Mutating a minibinder against a Caulobacter HTH iclR-type protein

The starting design is a helical minibinder of 92 residues, and modelling cannot say reliably how it sits on its target. That target is an HTH iclR-type domain-containing protein from Caulobacter, or possibly one domain of it. All structures and binding effects here are inferred by computation, not observed in experiments.

Target sequence: MSPQTPPAVVRNHLSLGADFSLRFLALFSPMFDGDVVMTLVFVAAVQASTQHLRQGGRGVTLPGAFFADELRRPTSISALARSLAMPVETTRRYVIKLAARGWIQRTSAGGVQVTSSALARPDIQAALAANSANLERLAADLRRLARLREA

Starting design: DEDREERRRELYAILMRFHRLFLATLDNIGEDAQRDNDAIKAEHEASGDDDDDEEELDRKLDAVDKEYNRKLTAAILGYAAFNRKINPLIDA

Structure prediction before any mutation:
Amino acid sequence: MSPQTPPAVVRNHLSLGADFSLRFLALFSPMFDGDVVMTLVFVAAVQASTQHLRQGGRGVTLPGAFFADELRRPTSISALARSLAMPVETTRRYVIKLAARGWIQRTSAGGVQVTSSALARPDIQAALAANSANLERLAADLRRLARLREA
Amino acid sequence: DEDREERRRELYAILMRFHRLFLATLDNIGEDAQRDNDAIKAEHEASGDDDDDEEELDRKLDAVDKEYNRKLTAAILGYAAFNRKINPLIDA
């Protein structure tokens, strides 16, 4: 943490971030019958597959509701476990469960990749749209808090 | 307005404390699952026996996963319930 970040700002960001995060889980967990762990592993797999595009901002200008299949990269079970702070063996077993349900697939090199059919699902698309609205709400709230601190 | 801002600061402090407790709970749940996984695998290795023990191993590991899932889900839902109750008070 930067010594220039006031504790009150950190606290306010925690509250807004928690609200966004919980709304995110509420949008996606019904697709996994309310299984929050399965939801987290799936979302981590989606996020890992496009991290390289987000780091450079290159994905911002790409058209379409989701990235083309050839732009997504597989990720390892170890990487997923690390990103989620989950036991590796537990993560592996959830990967197997998700693969059995068609949400992800295992590559020949043992990597994990979200299937195109999963991303094309209408409920996934609707949840992404609702999540976009939640992101705009978070952004507006952050701007409001910044104005209140300057007043 | 100053009373409203003081109330907001107090509510945010409570939220921060609860968040830290939530994170510590998640860490404990993960550590418990790892410890259980390790113990079950060590027991299996010590038996050193036949293929029928592989089905028993899978059942034991699946039970650890179900307990991990139950605990994690309960912690997240409790955290969600707390946030749902406190957020309107902060906005009021």
């Amino acid at each position: 943490m930067s010594p220039q970040t006031p504790p009150a700002v950190v606290r306010n960001h925690l509250s807004l971030g928690a609200d966004f995060s919980l709304r995110f889980l509420a949008l996606f967990s019904p697709m996994f019958d309310g299984d929050v762990v399965m939801t987290l592993v799936f979302v981590a797999a989606v996020q890992a597959s496009t991290q390289h595009l987000r780091q450079g901002g290159r994905g911002v200008t790409l058209p379409g509701a989701f990235f083309a299949d050839e732009l997504r990269r597989p990720t390892s079970i170890s990487a997923l476990a690390r990103s989620l702070a989950m036991p590796v063996e537990t993560t592996r077993r959830y990967v197997i469960k998700l693969a059995a349900r068609g949400w992800i697939q295992r590559t020949s090199a043992g990597g994990v990749q979200v299937t195109s059919s999963a991303l094309a699902r209408p409920d996934i698309q609707a949840a992404l749209a609702a999540n976009s609205a939640n992101l705009e709400r978070l952004a507006a709230d952050l701007r409001r808090l910044a104005r209140l601190r300057e007043a | 307005d100053e009373d409203r801002e003081e109330r907001r600061r107090e509510l945010y402090a409570i939220l921060m404390r609860f968040h830290r407790l939530f994170l510590a709970t998640l860490d404990n749940i993960g550590e418990d699952a790892q410890r259980d996984n390790d113990a079950i695998k060590a027991e299996h290795e010590a038996s050193g026996d036949d293929d029928d023990d592989e089905e028993e191993l899978d059942r034991k590991l699946d039970a650890v996963d179900k307990e991990y899932n139950r605990k994690l889900t309960a912690a997240i839902l409790g955290y969600a319930a707390f946030n749902r109750k406190i957020n309107p008070l902060i906005d009021a």

The first step is Y68V, in the binder's second helix, and the predicted interface is less stable. Valine offers much less surface than tyrosine, but neither version docks reliably enough to identify a lost contact. The starting sequence remains the working design.

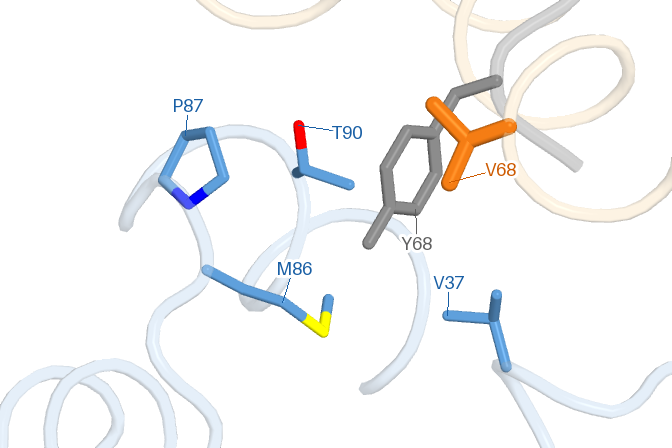
Y68V near target V37, M86, P87 and T90, with the old side chain gray, the new one orange and target residues blue. These views use one predicted model apiece and draw its polar contacts as dashes; the text goes by what most predictions agree on, which may be fewer bonds.

If L72K is made in the same helix, the binder is expected to bind worse. Placement remains uncertain, so it is only a guess that a charge has landed where nonpolar surface is needed. Leucine stays.

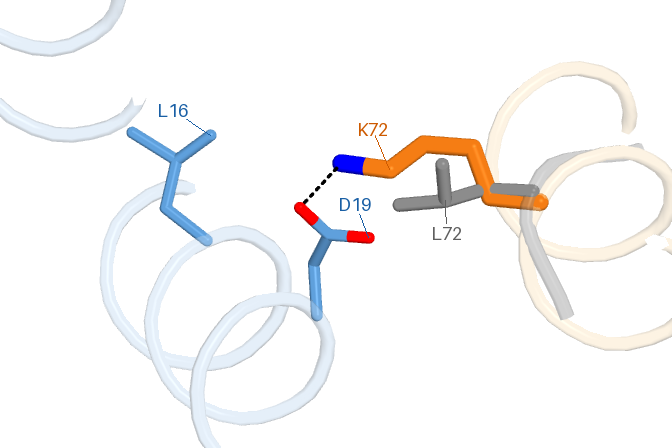
L72K with target L16 and D19.

The predicted effect of N83S on affinity is negligible. One small polar residue replaces another late in the second helix, with no dependable pose for either, and the mutation is set aside.

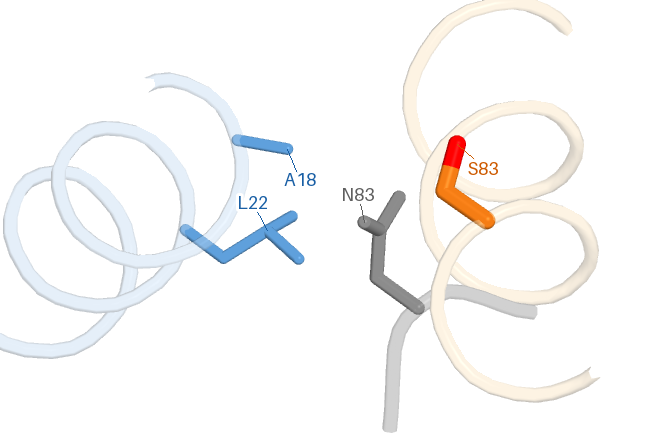
N83S with target A18 and L22.

The modelled interface after Y79S is less stable. The second helix loses an aromatic ring, although without a settled pose no contact explains the cost. Tyrosine is retained.

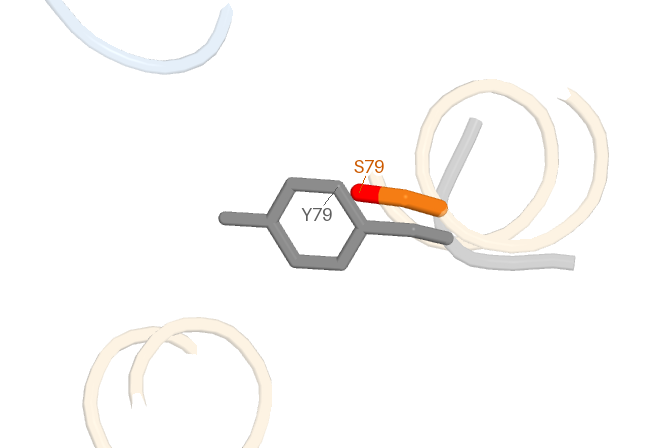
Y79S, with no target residue near enough to draw.

With K41R, in the first helix, the binder is predicted to bind far better. The complex now has a well-defined arrangement, in which R41 forms a salt bridge with target E89 despite lying near the like charge of target R93. Lysine is also positive, so the gain plausibly comes from arginine's reach and its broad, hydrogen-bonding guanidinium group. K41R enters the working design.

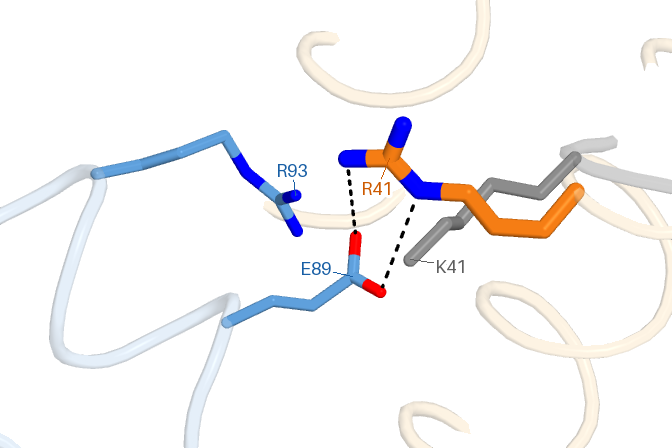
K41R with target E89 and R93.

The computed effect of N37D on affinity is strongly detrimental. Binder N37, one turn from R41, rests against target E89 and hydrogen-bonds to target T90 and R93; with aspartate, the docking becomes uncertain. Aspartate has a similar shape, but it lacks the amide's hydrogen-bond donor and would put a negative charge beside E89, either of which could explain the loss. N37 stays.

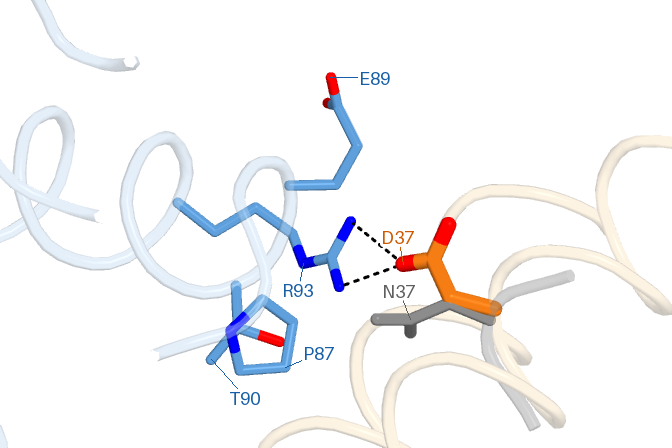
N37D with target P87, E89, T90 and R93.

After A13Y, the predicted interface is about as stable as before. Neither side chain makes lasting contact with the target from this first-helix position, so the added ring apparently has nothing to engage. It is not adopted.

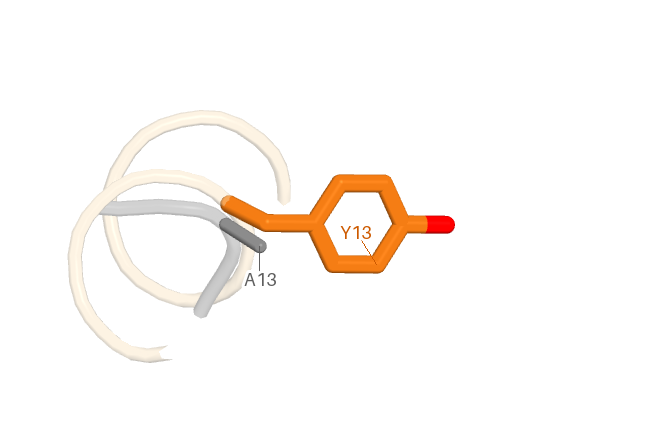
A13Y, with no target residue near enough to draw.

If N37K is made, the binder is expected to bind far worse. The amide that bonds to target T90 and R93 is gone, as is the defined pose. Lysine might complement target E89, but it is longer and could repel R93. Since both charges fare badly, this site seems to suit a compact, neutral, polar residue, and asparagine is kept.

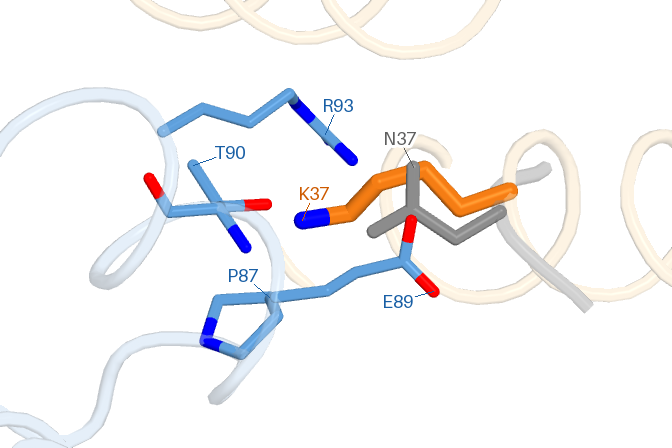
N37K with target P87, E89, T90 and R93.

The paired mutations N69M/Y79I are predicted to be very detrimental to affinity. In the second helix, N69 hydrogen-bonds to target D35 and Y94 and lies against target V37, while Y79 contacts target A18. Methionine cannot reproduce those bonds, isoleucine lacks the ring, and the variant has no reliable placement. The loss cannot be assigned to either mutation alone, and both are dropped.

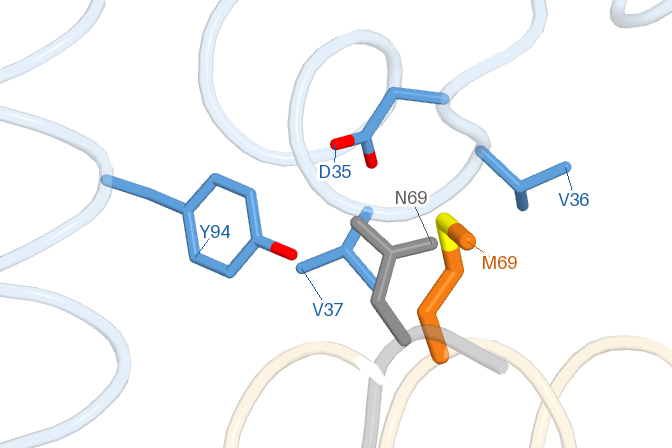
N69M with target D35, V36, V37 and Y94.

The modelled interface after T73D is far less stable. Binder T73, in the second helix, only grazes target V36, yet aspartate leaves the pose unresolved. A likely reason is the cost of stripping water from a carboxylate beside a nonpolar side chain. Threonine remains.

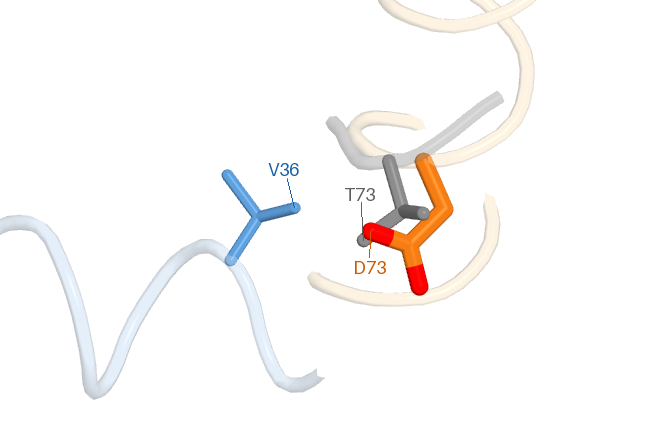
T73D with target V36.

With Y68A, the binder is expected to bind much worse. In the working design, Y68 nestles against target V37, M86 and T90, whereas the alanine variant finds no clear seat. Together with the earlier valine result, this suggests that small nonpolar residues cannot cover the patch that the ring spans. Y68 is kept.

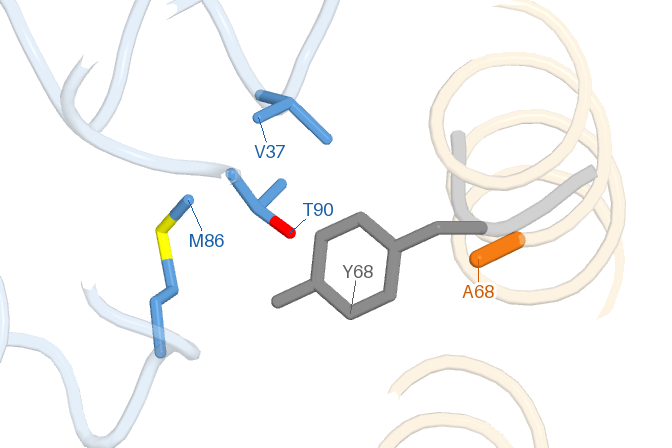
Y68A with target V37, M86 and T90.

The computed effect of L61K on affinity is severely detrimental. Binder L61, in the second helix, lies against target R93, and with lysine the docking is no longer dependable. Leucine can touch an arginine without an electrostatic penalty, while lysine probably repels it. The working design is unchanged.

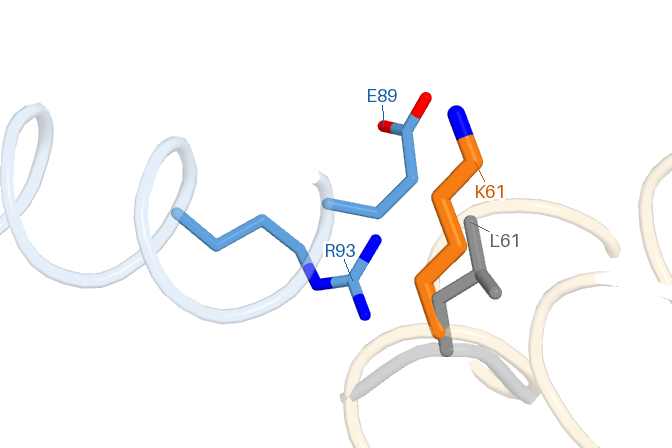
L61K with target E89 and R93.

After Y12D, the predicted interface is more stable. Both the old and the new side chain press against target R11 from the first helix. The contact persists, so the benefit plausibly comes from offering that arginine an opposite charge. Y12D joins K41R in the working design.

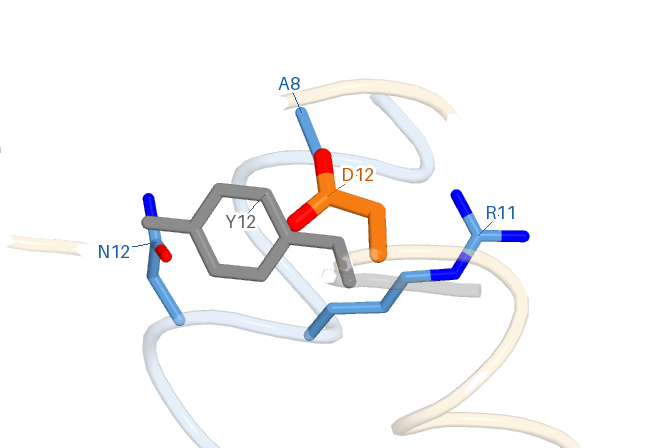
Y12D with target A8, R11 and N12.

If D62Y is made, the binder is expected to bind worse. Binder D62, in the second helix, forms a salt bridge with target K97, whereas tyrosine merely leans on it. Elsewhere, binder N37 gains a hydrogen bond to target E89 and binder I90 meets target N12, but these apparently do not repay the lost charge pair. Aspartate stays.

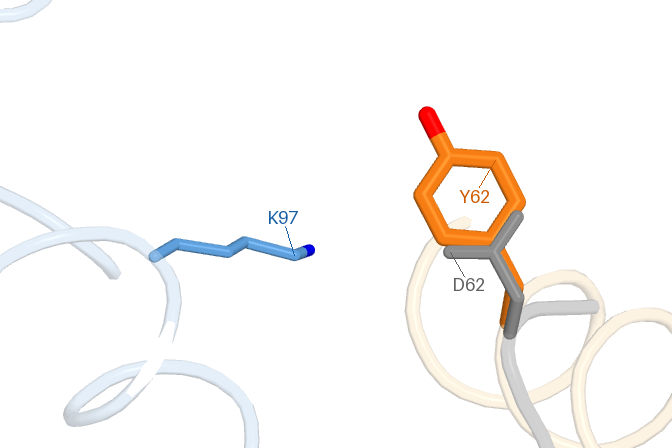
D62Y with target K97.

The predicted effect of G30K/N83F on affinity is beneficial. In the first helix, G30 hardly reaches target P87, while lysine lies against both A85 and P87 in that target loop. In the second, N83 only brushes target S15 and A18, while phenylalanine settles against target L14 and S15. Binder R84 also gains contact with target L22. Fuller packing may explain the improvement, though the separate contributions are unknown. Both mutations are carried forward.

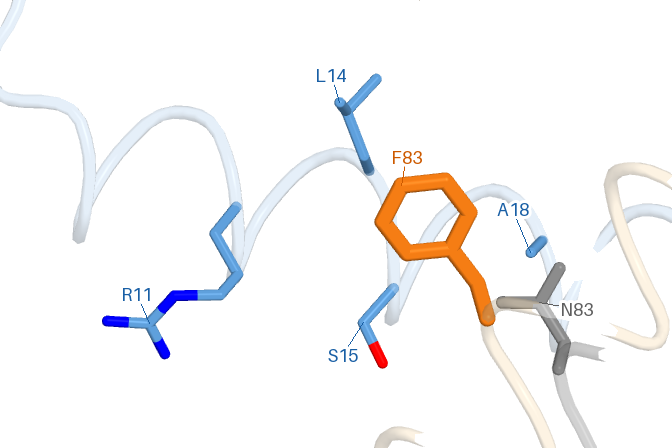
N83F with target R11, L14, S15 and A18.

The best design overall is Y12D/G30K/K41R/N83F. It is predicted to bind far better than the starting design, through a confidently modelled interface.

Final design: DEDREERRRELDAILMRFHRLFLATLDNIKEDAQRDNDAIRAEHEASGDDDDDEEELDRKLDAVDKEYNRKLTAAILGYAAFFRKINPLIDA

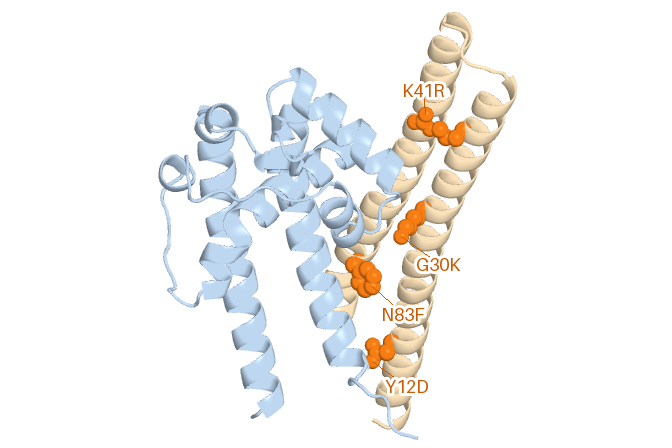
The final complex, with the target pale blue, the binder pale orange and side chains that differ from the start as orange spheres.

Against this target, the predictions favor matched charges: binder R41 beside target E89, and binder D12, D62 and D65 opposite target R11, K97 and R93, respectively. All form salt bridges in the final model, although D65 is untested by mutation. They also favor a neutral amide at binder position 37 for target T90 and R93, and probably another at 69 for target D35 and Y94.

For packing, they favor a large ring at binder position 68 over target V37, M86, P87 and T90, with binder L72 against target V37 and binder L61 against target R93. Binder K30 and F83 are supported as a pair. The changes to avoid in the binder are shrinking Y68 or Y79, placing either charge at 37, putting lysine at 61 or 72 or aspartate at 73, and trading the salt bridge at 62 for aromatic bulk.